# Minibinder variants against a Trichococcus helix-turn-helix multiple antibiotic resistance protein

Target sequence: MKIDFLKKELWDLLRTIQDSKDIVICPIAKAHNMTPLQLRLLMEINAAEEISLSRLSKVLEMNNGNVSTLCKKMEQRGFLTRQRRLDDERYIALKISPDGKRVLQQMDADMHDKYCLFLDCVSEEQLEKITTGLKELQLLLRKMNDQ

Starting binder: SLVELLARALSLYARALAGSVQAFSFAADVIEFALRNISNKSSGDPSGPTREEAEEMEEELEAGERAEEEDARRRQ

Structure prediction before any mutation:
Amino acid sequence: MKIDFLKKELWDLLRTIQDSKDIVICPIAKAHNMTPLQLRLLMEINAAEEISLSRLSKVLEMNNGNVSTLCKKMEQRGFLTRQRRLDDERYIALKISPDGKRVLQQMDADMHDKYCLFLDCVSEEQLEKITTGLKELQLLLRKMNDQ
Amino acid sequence: SLVELLARALSLYARALAGSVQAFSFAADVIEFALRNISNKSSGDPSGPTREEAEEMEEELEAGERAEEEDARRRQ
Repeated sequence: MKIDFLKKELWDLLRTIQDSKDIVICPIAKAHNMTPLQLRLLMEINAAEEISLSRLSKVLEMNNGNVSTLCKKMEQRGFLTRQRRLDDERYIALKISPDGKRVLQQMDADMHDKYCLFLDCVSEEQLEKITTGLKELQLLLRKMNDQ
Repeated sequence: SLVELLARALSLYARALAGSVQAFSFAADVIEFALRNISNKSSGDPSGPTREEAEEMEEELEAGERAEEEDARRRQ
């Protein structure tokens, strides 16, 4: 039926997104001697500017002990700092270091170098088909929400 | 809404390939979240994301959008 076909296509898209994340992220992280999890941790800290250990653990869906261990390793590598706040010593603040920001920028450059020419190879016709498909999907999903 | 979240995340995902690892990773997470929850609705599962889960994905998407904007300025 039509709904089963759409469900299959959405699951196929989800799988493709997951595969693309692994294909893009894992080699870049490995080139800088990081696991994908360490990179994810660093990106979350950078995005928040300052984040508590407890909050980061919730975001990563990991227990506090495991996150604390990862943070210690990243601090030892110079990529983040940990400090107790003066107004609440129970609060451990995590902040990205200048070296942490630099390594993320280096990874950005690696990604650009690898994929910049790919975007030049996509034809105008292919882009029009993709754009139209996305607009039609958006319309369909809006109708589902209006029920 | 899940539809708006998906559309924004797909747009960010495409732009992030130009050179923002953070934007790419966050966009992928938001797409995955949106697709899973849309798929659950289409299969008859009445449970949706909690308000807290939806707010967390919105924050992640905004962080990715900021990262992509920053990267685009650096590449000018």

All structures and binding effects here were computed rather than measured, and may be mistaken.

## Helix 2 and the end of helix 1

The first mutant, E to D at position 32 in binder helix 2, ranked lower than the starting design, which remained the baseline. E32 had rested against target L14 and Q18, whereas the mutant could not be placed reliably on the target. Aspartate keeps the charge but is one carbon shorter, so the starting interface may have had little margin for even small changes.

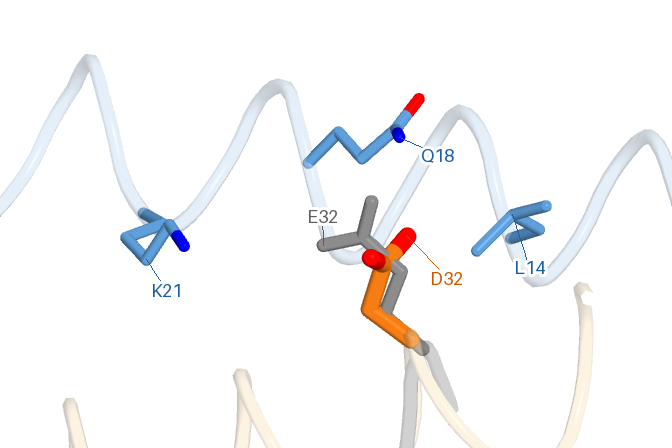
E to D at position 32, overlaid on the earlier design's pose, with the old side chain gray, the new one orange and target L14, Q18 and K21 blue. These views use one predicted model apiece and draw its polar contacts as dashes; the description keeps to bonds found in a majority of the models.

Combining A to H at position 18, F to K at position 26 and D to W at position 29 made predicted binding far weaker. In the baseline, the backbone of A18 in helix 1 hydrogen-bonded to target H112. On helix 2, F26 lay against target M43, E44 and A47, and D29 formed salt bridges with target K21 and R40. The mutant had no dependable binding pose. Losing the ring or the acid could have been costly, but the effects were not separated.

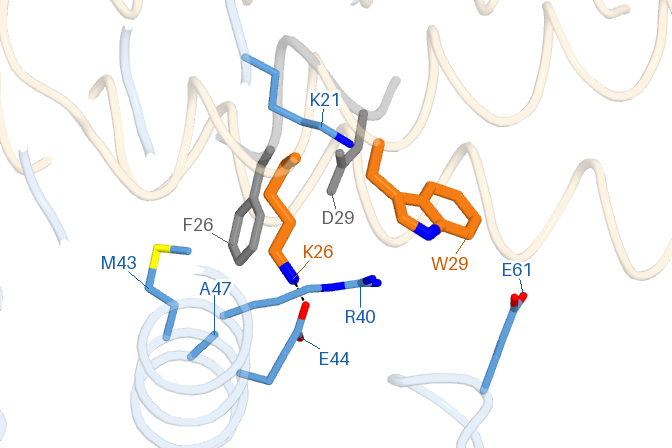
F to K at position 26 and D to W at position 29, with target K21, R40, M43, E44, A47 and E61.

I to A at position 38, further along helix 2, was computed to be strongly unfavorable. The isoleucine had packed against target L141, and with alanine the binder's placement became uncertain. A methyl group was probably too small to cover this hydrophobic surface.

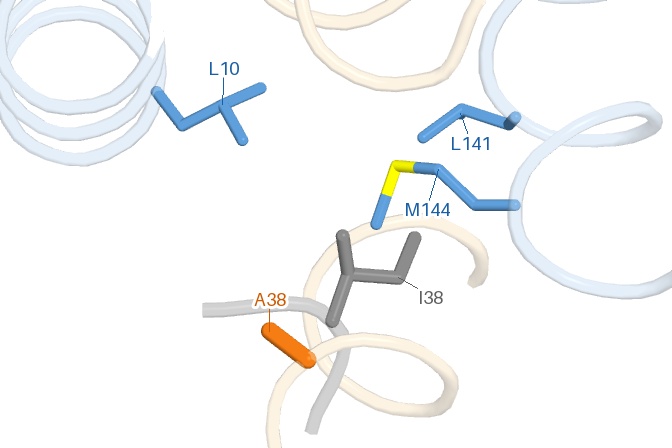
I to A at position 38, overlaid on the earlier design's pose, with target L10, L141 and M144.

With S to L at position 42, near the end of helix 2, the modelled interaction became much stronger. Serine had only grazed target K7, while leucine nestled against target L6, K7 and M144. Replacing a small polar group with a larger nonpolar one likely buried these hydrophobic side chains and the lysine's carbon stem. Elsewhere, binder V3, L6 and F26 gained packing with target L137, L134 and R40, respectively. This mutant became the baseline.

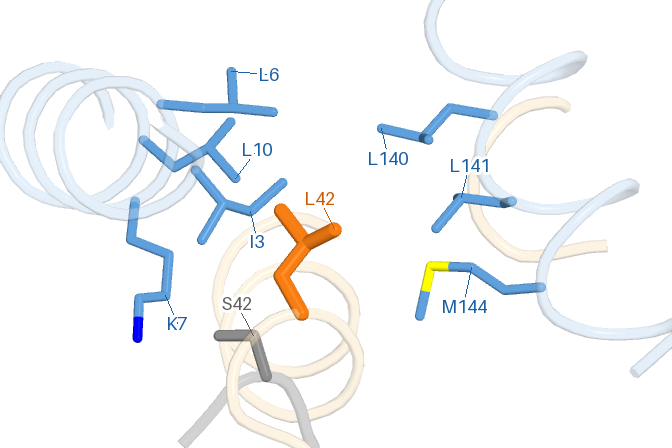
S to L at position 42, with target I3, L6, K7, L10, L140, L141 and M144.

## The faces of helices 1 and 3 and their neighbors

A helix 1 mutant carrying L to S at position 6, Y to W at position 13 and L to V at position 17 ranked far below the baseline. Binder L6 had contacted target L134, Y13 had leaned on target I17 and hydrogen-bonded to target S20, and L17 had met target Y115 and F118. The new serine and tryptophan kept no consistent contact, and the shorter valine only skimmed target M111, Y115 and L119. Poorer packing along the helix plausibly explained the drop, though no single mutation could be blamed.

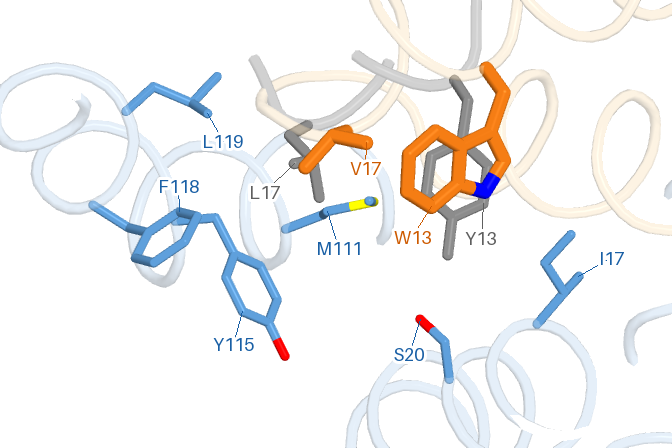
L to V at position 17 and Y to W at position 13, with target I17, S20, M111, Y115, F118 and L119.

Predicted affinity was higher after D to A at position 71 in helix 3. The aspartate had sat close to another negative charge, target D108. Alanine made almost no contact there, so the benefit probably came from relieving repulsion. Binder L10 lost its packing with target L134, but the mutation was carried forward.

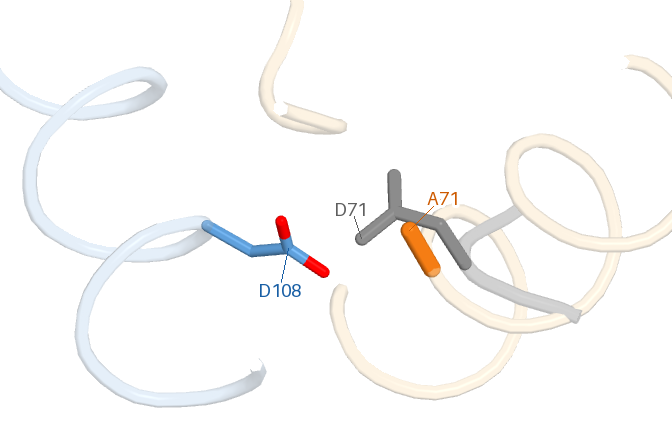
D to A at position 71, with target D108.

Together, A to Y at position 16, E to A at position 32 and A to L at position 63 made the modelled interaction much weaker. E32 had packed against target L14 and I17 and paired with target K21, whereas alanine merely brushed L14. The larger residues added nothing evident: Y16 in helix 1 found no stable partner, and L63 in helix 3 stayed at the fringe of target A47. The backbone hydrogen bond from binder A18 to target H112 also disappeared. Added bulk may have disturbed the fit, but this mutant isolated no cause.

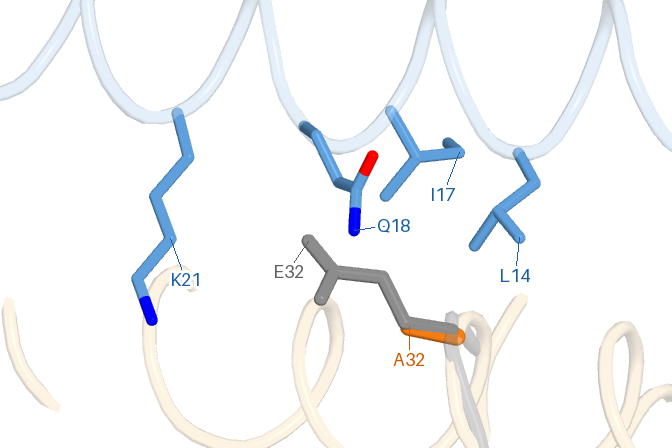
E to A at position 32, with target L14, I17, Q18 and K21.

The combination of A to L at position 14, S to D at position 25 and S to I at position 39 was computed to be favorable. On helix 2, D25 kept the serine's contact with target M43 and added packing with target I25 and a salt bridge to target R40. I39 settled against target L10 and W11, where serine had only grazed target K7 and L10. Binder L14, in helix 1, hardly reached target L119 and L127. Charge pairing and hydrophobic burial could each have helped, and all three mutations entered the baseline.

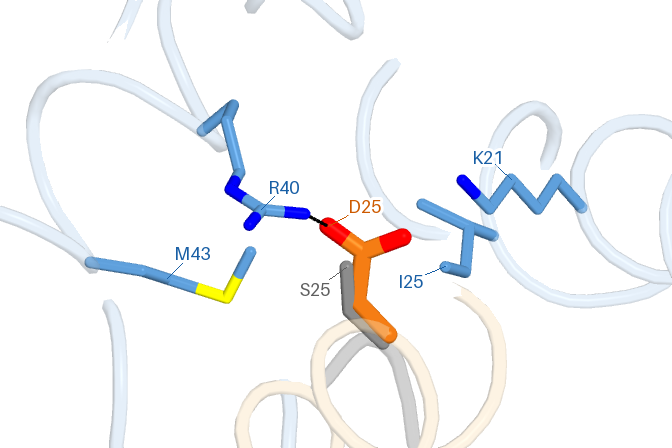
S to D at position 25, with target K21, I25, R40 and M43.

## Along helix 2 and its flanks

Tested alone, E to A at position 32 left predicted binding about the same, and the baseline was kept. Packing with target Q18 and the salt bridge to target K21 gave way to a faint contact with target L14. The glutamate thus seemed dispensable here. This cast suspicion on the earlier accompanying mutations at positions 16 and 63, although the baseline had since changed.

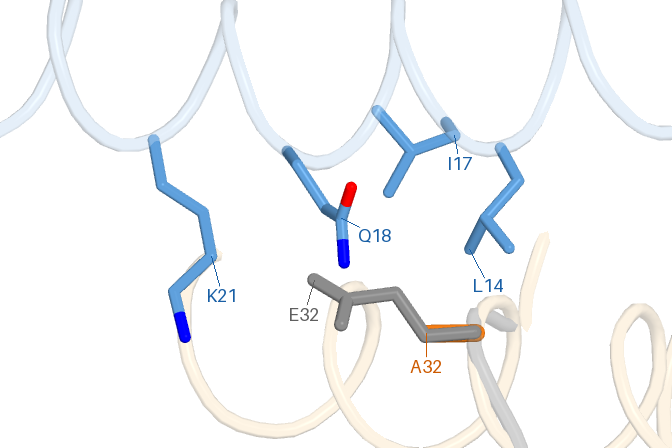
E to A at position 32, beside target L14, I17, Q18 and K21.

K to Q at position 41, late in helix 2, ranked about level with the baseline and was not retained. Lysine had lightly touched target L141, M144 and N145. Glutamine packed against the first two and hydrogen-bonded to the asparagine, so the contacts did not explain the lack of gain.

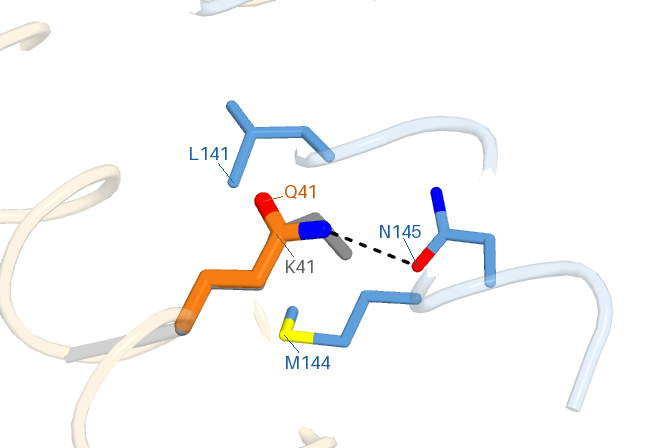
K to Q at position 41, with target L141, M144 and N145.

Predicted affinity hardly moved with Y to N at position 13, E to T at position 32 and E to Y at position 60. N13 lost the tyrosine's hydrogen bond to target S20 and most of its contact with target I17, while T32 exchanged target Q18 and K21 for L14. In helix 3, E60 had bridged to target R40 while lying near the like-charged target E44. Y60 instead packed against E44 and hydrogen-bonded to it. Gains and losses may have cancelled, and none of these mutations was kept.

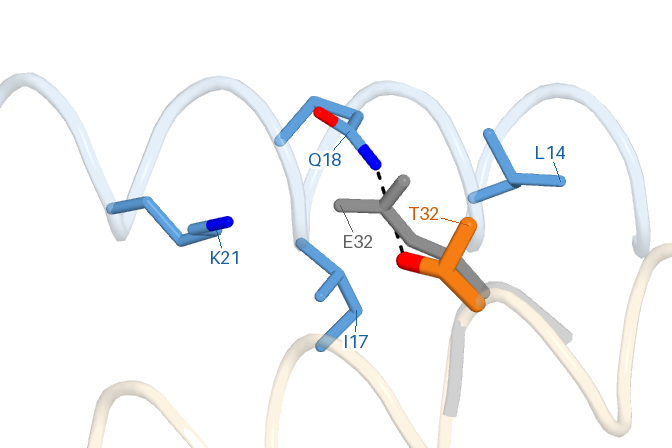
E to T at position 32, with target L14, I17, Q18 and K21.

L to I at position 42 was computed to be roughly neutral, so leucine stayed. Both side chains lay against target L6 and K7, suggesting that nonpolar bulk mattered more there than where the chain branched.

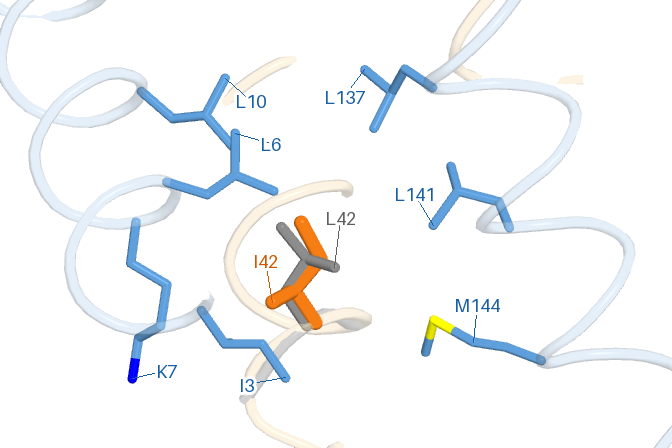
L to I at position 42, with target I3, L6, K7, L10, L137, L141 and M144.

The modelled interaction held steady after D to E at position 29. The longer acid kept the salt bridge to target R40, lost the one to target K21 and approached the negative target E44. Pairing with the arginine may have been sufficient. The baseline retained aspartate.

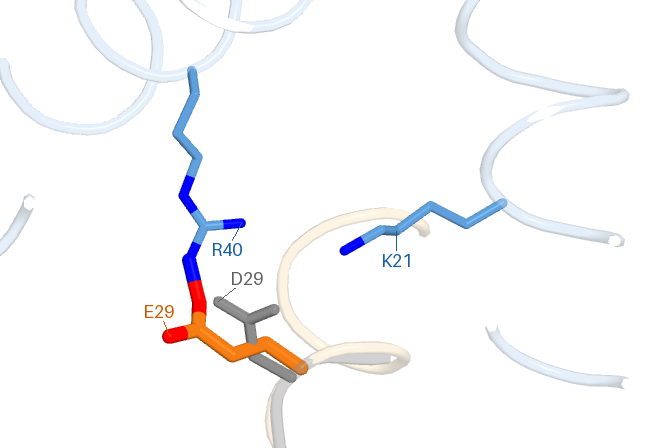
D to E at position 29, with target K21 and R40.

A mutant with Y to H at position 13 ranked alongside the baseline without replacing it. The smaller ring only skimmed target I17 and S20, so the tyrosine's packing and hydrogen bond there apparently contributed little.

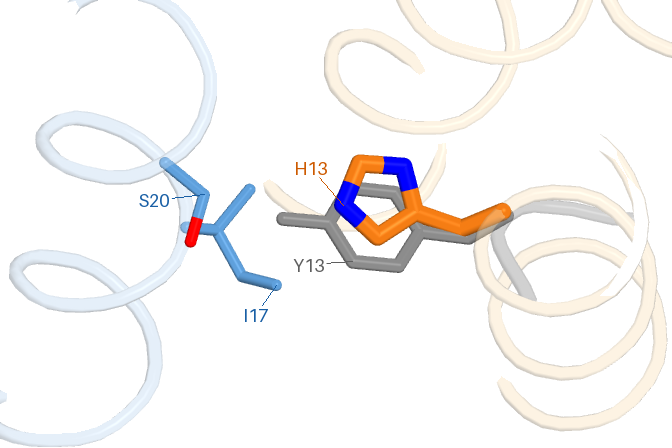
Y to H at position 13, with target I17 and S20.

R to K at position 36 in helix 2 made little difference to predicted binding. Either residue rested on target L14, probably through the carbon stem they share, and binder E32 also gained contact with that leucine. Arginine was kept.

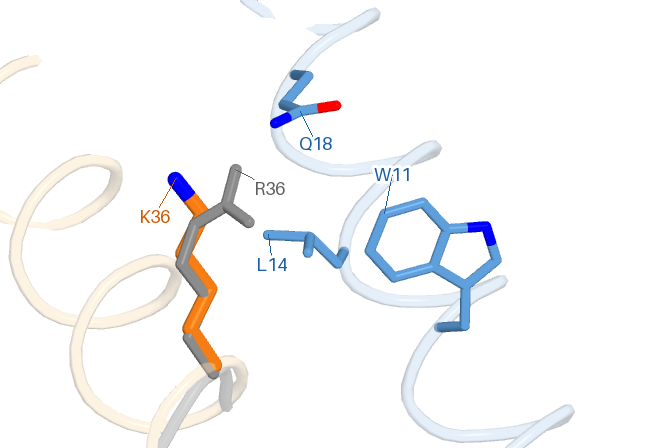
R to K at position 36, with target W11, L14 and Q18.

Repeated on the current baseline, E to D at position 32 left predicted affinity essentially unchanged and was not adopted. Aspartate gave up the salt bridge to target K21, but packed against target L14 and hydrogen-bonded to target Q18. The same mutation had ranked lower in the starting design, so the mutations accepted since then may have made the interface more forgiving.

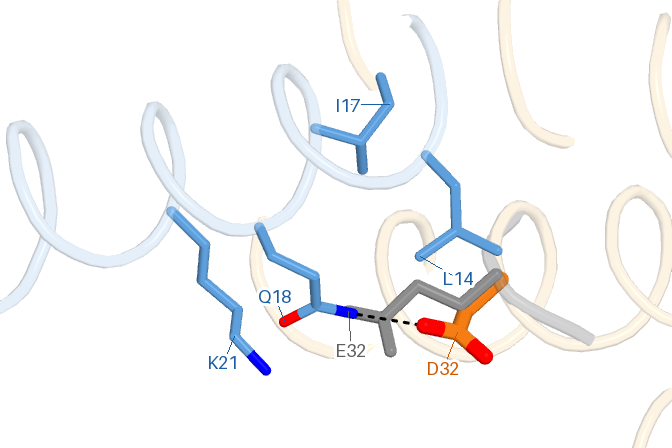
E to D at position 32, with target L14, I17, Q18 and K21.

## The loop between helices 1 and 2

G to Q at position 19 ranked about the same as the baseline, and glycine stayed. This loop residue had been at the edge of target D108, M111 and H112, and glutamine likewise only brushed the first two. Binder L14, L17 and A18 gained packing while binder F24 lost contact with target M111, with no evident net benefit.

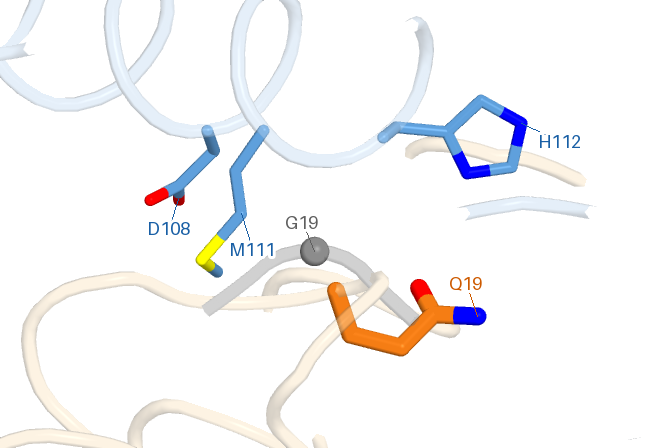
G to Q at position 19, with target D108, M111 and H112.

## The whole interface

The best design carried A to L at position 14, S to D at position 25, S to I at position 39, S to L at position 42 and D to A at position 71. It ranked far higher than the start, and its interface was predicted with confidence.

Final binder: SLVELLARALSLYLRALAGSVQAFDFAADVIEFALRNIINKLSGDPSGPTREEAEEMEEELEAGERAEEEAARRRQ

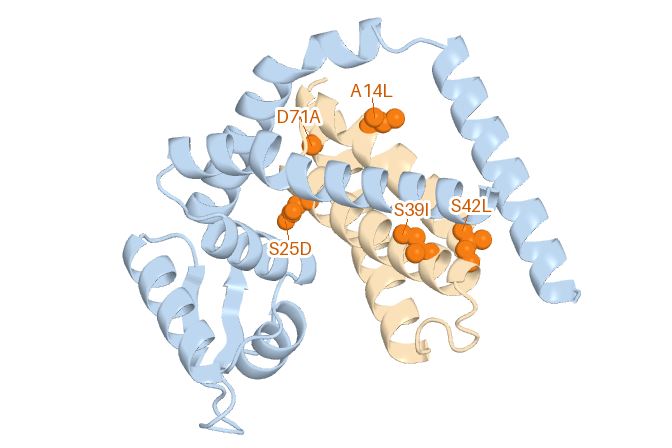
The final complex, with the target pale blue, the binder pale orange and the side chains that differ from the start as orange spheres.

The predictions most clearly favored large aliphatic side chains toward the end of binder helix 2: isoleucine at position 38 against target L137 and L141, and leucine or isoleucine at position 42 against target L6 and K7. They also favored alanine over an acid at position 71, opposite target D108.

Combined mutants gave less direct support for acids at binder positions 25 and 29 near target R40, an aromatic ring at position 26 over target M43, and isoleucine at position 39 against target L10 and W11. The same held for leucines at positions 6 and 17, facing target L134 and target Y115 and F118, respectively. On the best design, binder positions 13, 19, 32, 36 and 41 tolerated the substitutions tried.

The predictions argued against small residues at binder positions 38 and 42 and a negative charge beside target D108. More tentatively, they disfavored stripping hydrophobic packing from helix 1 or enlarging the alanines at positions 16, 18 and 63.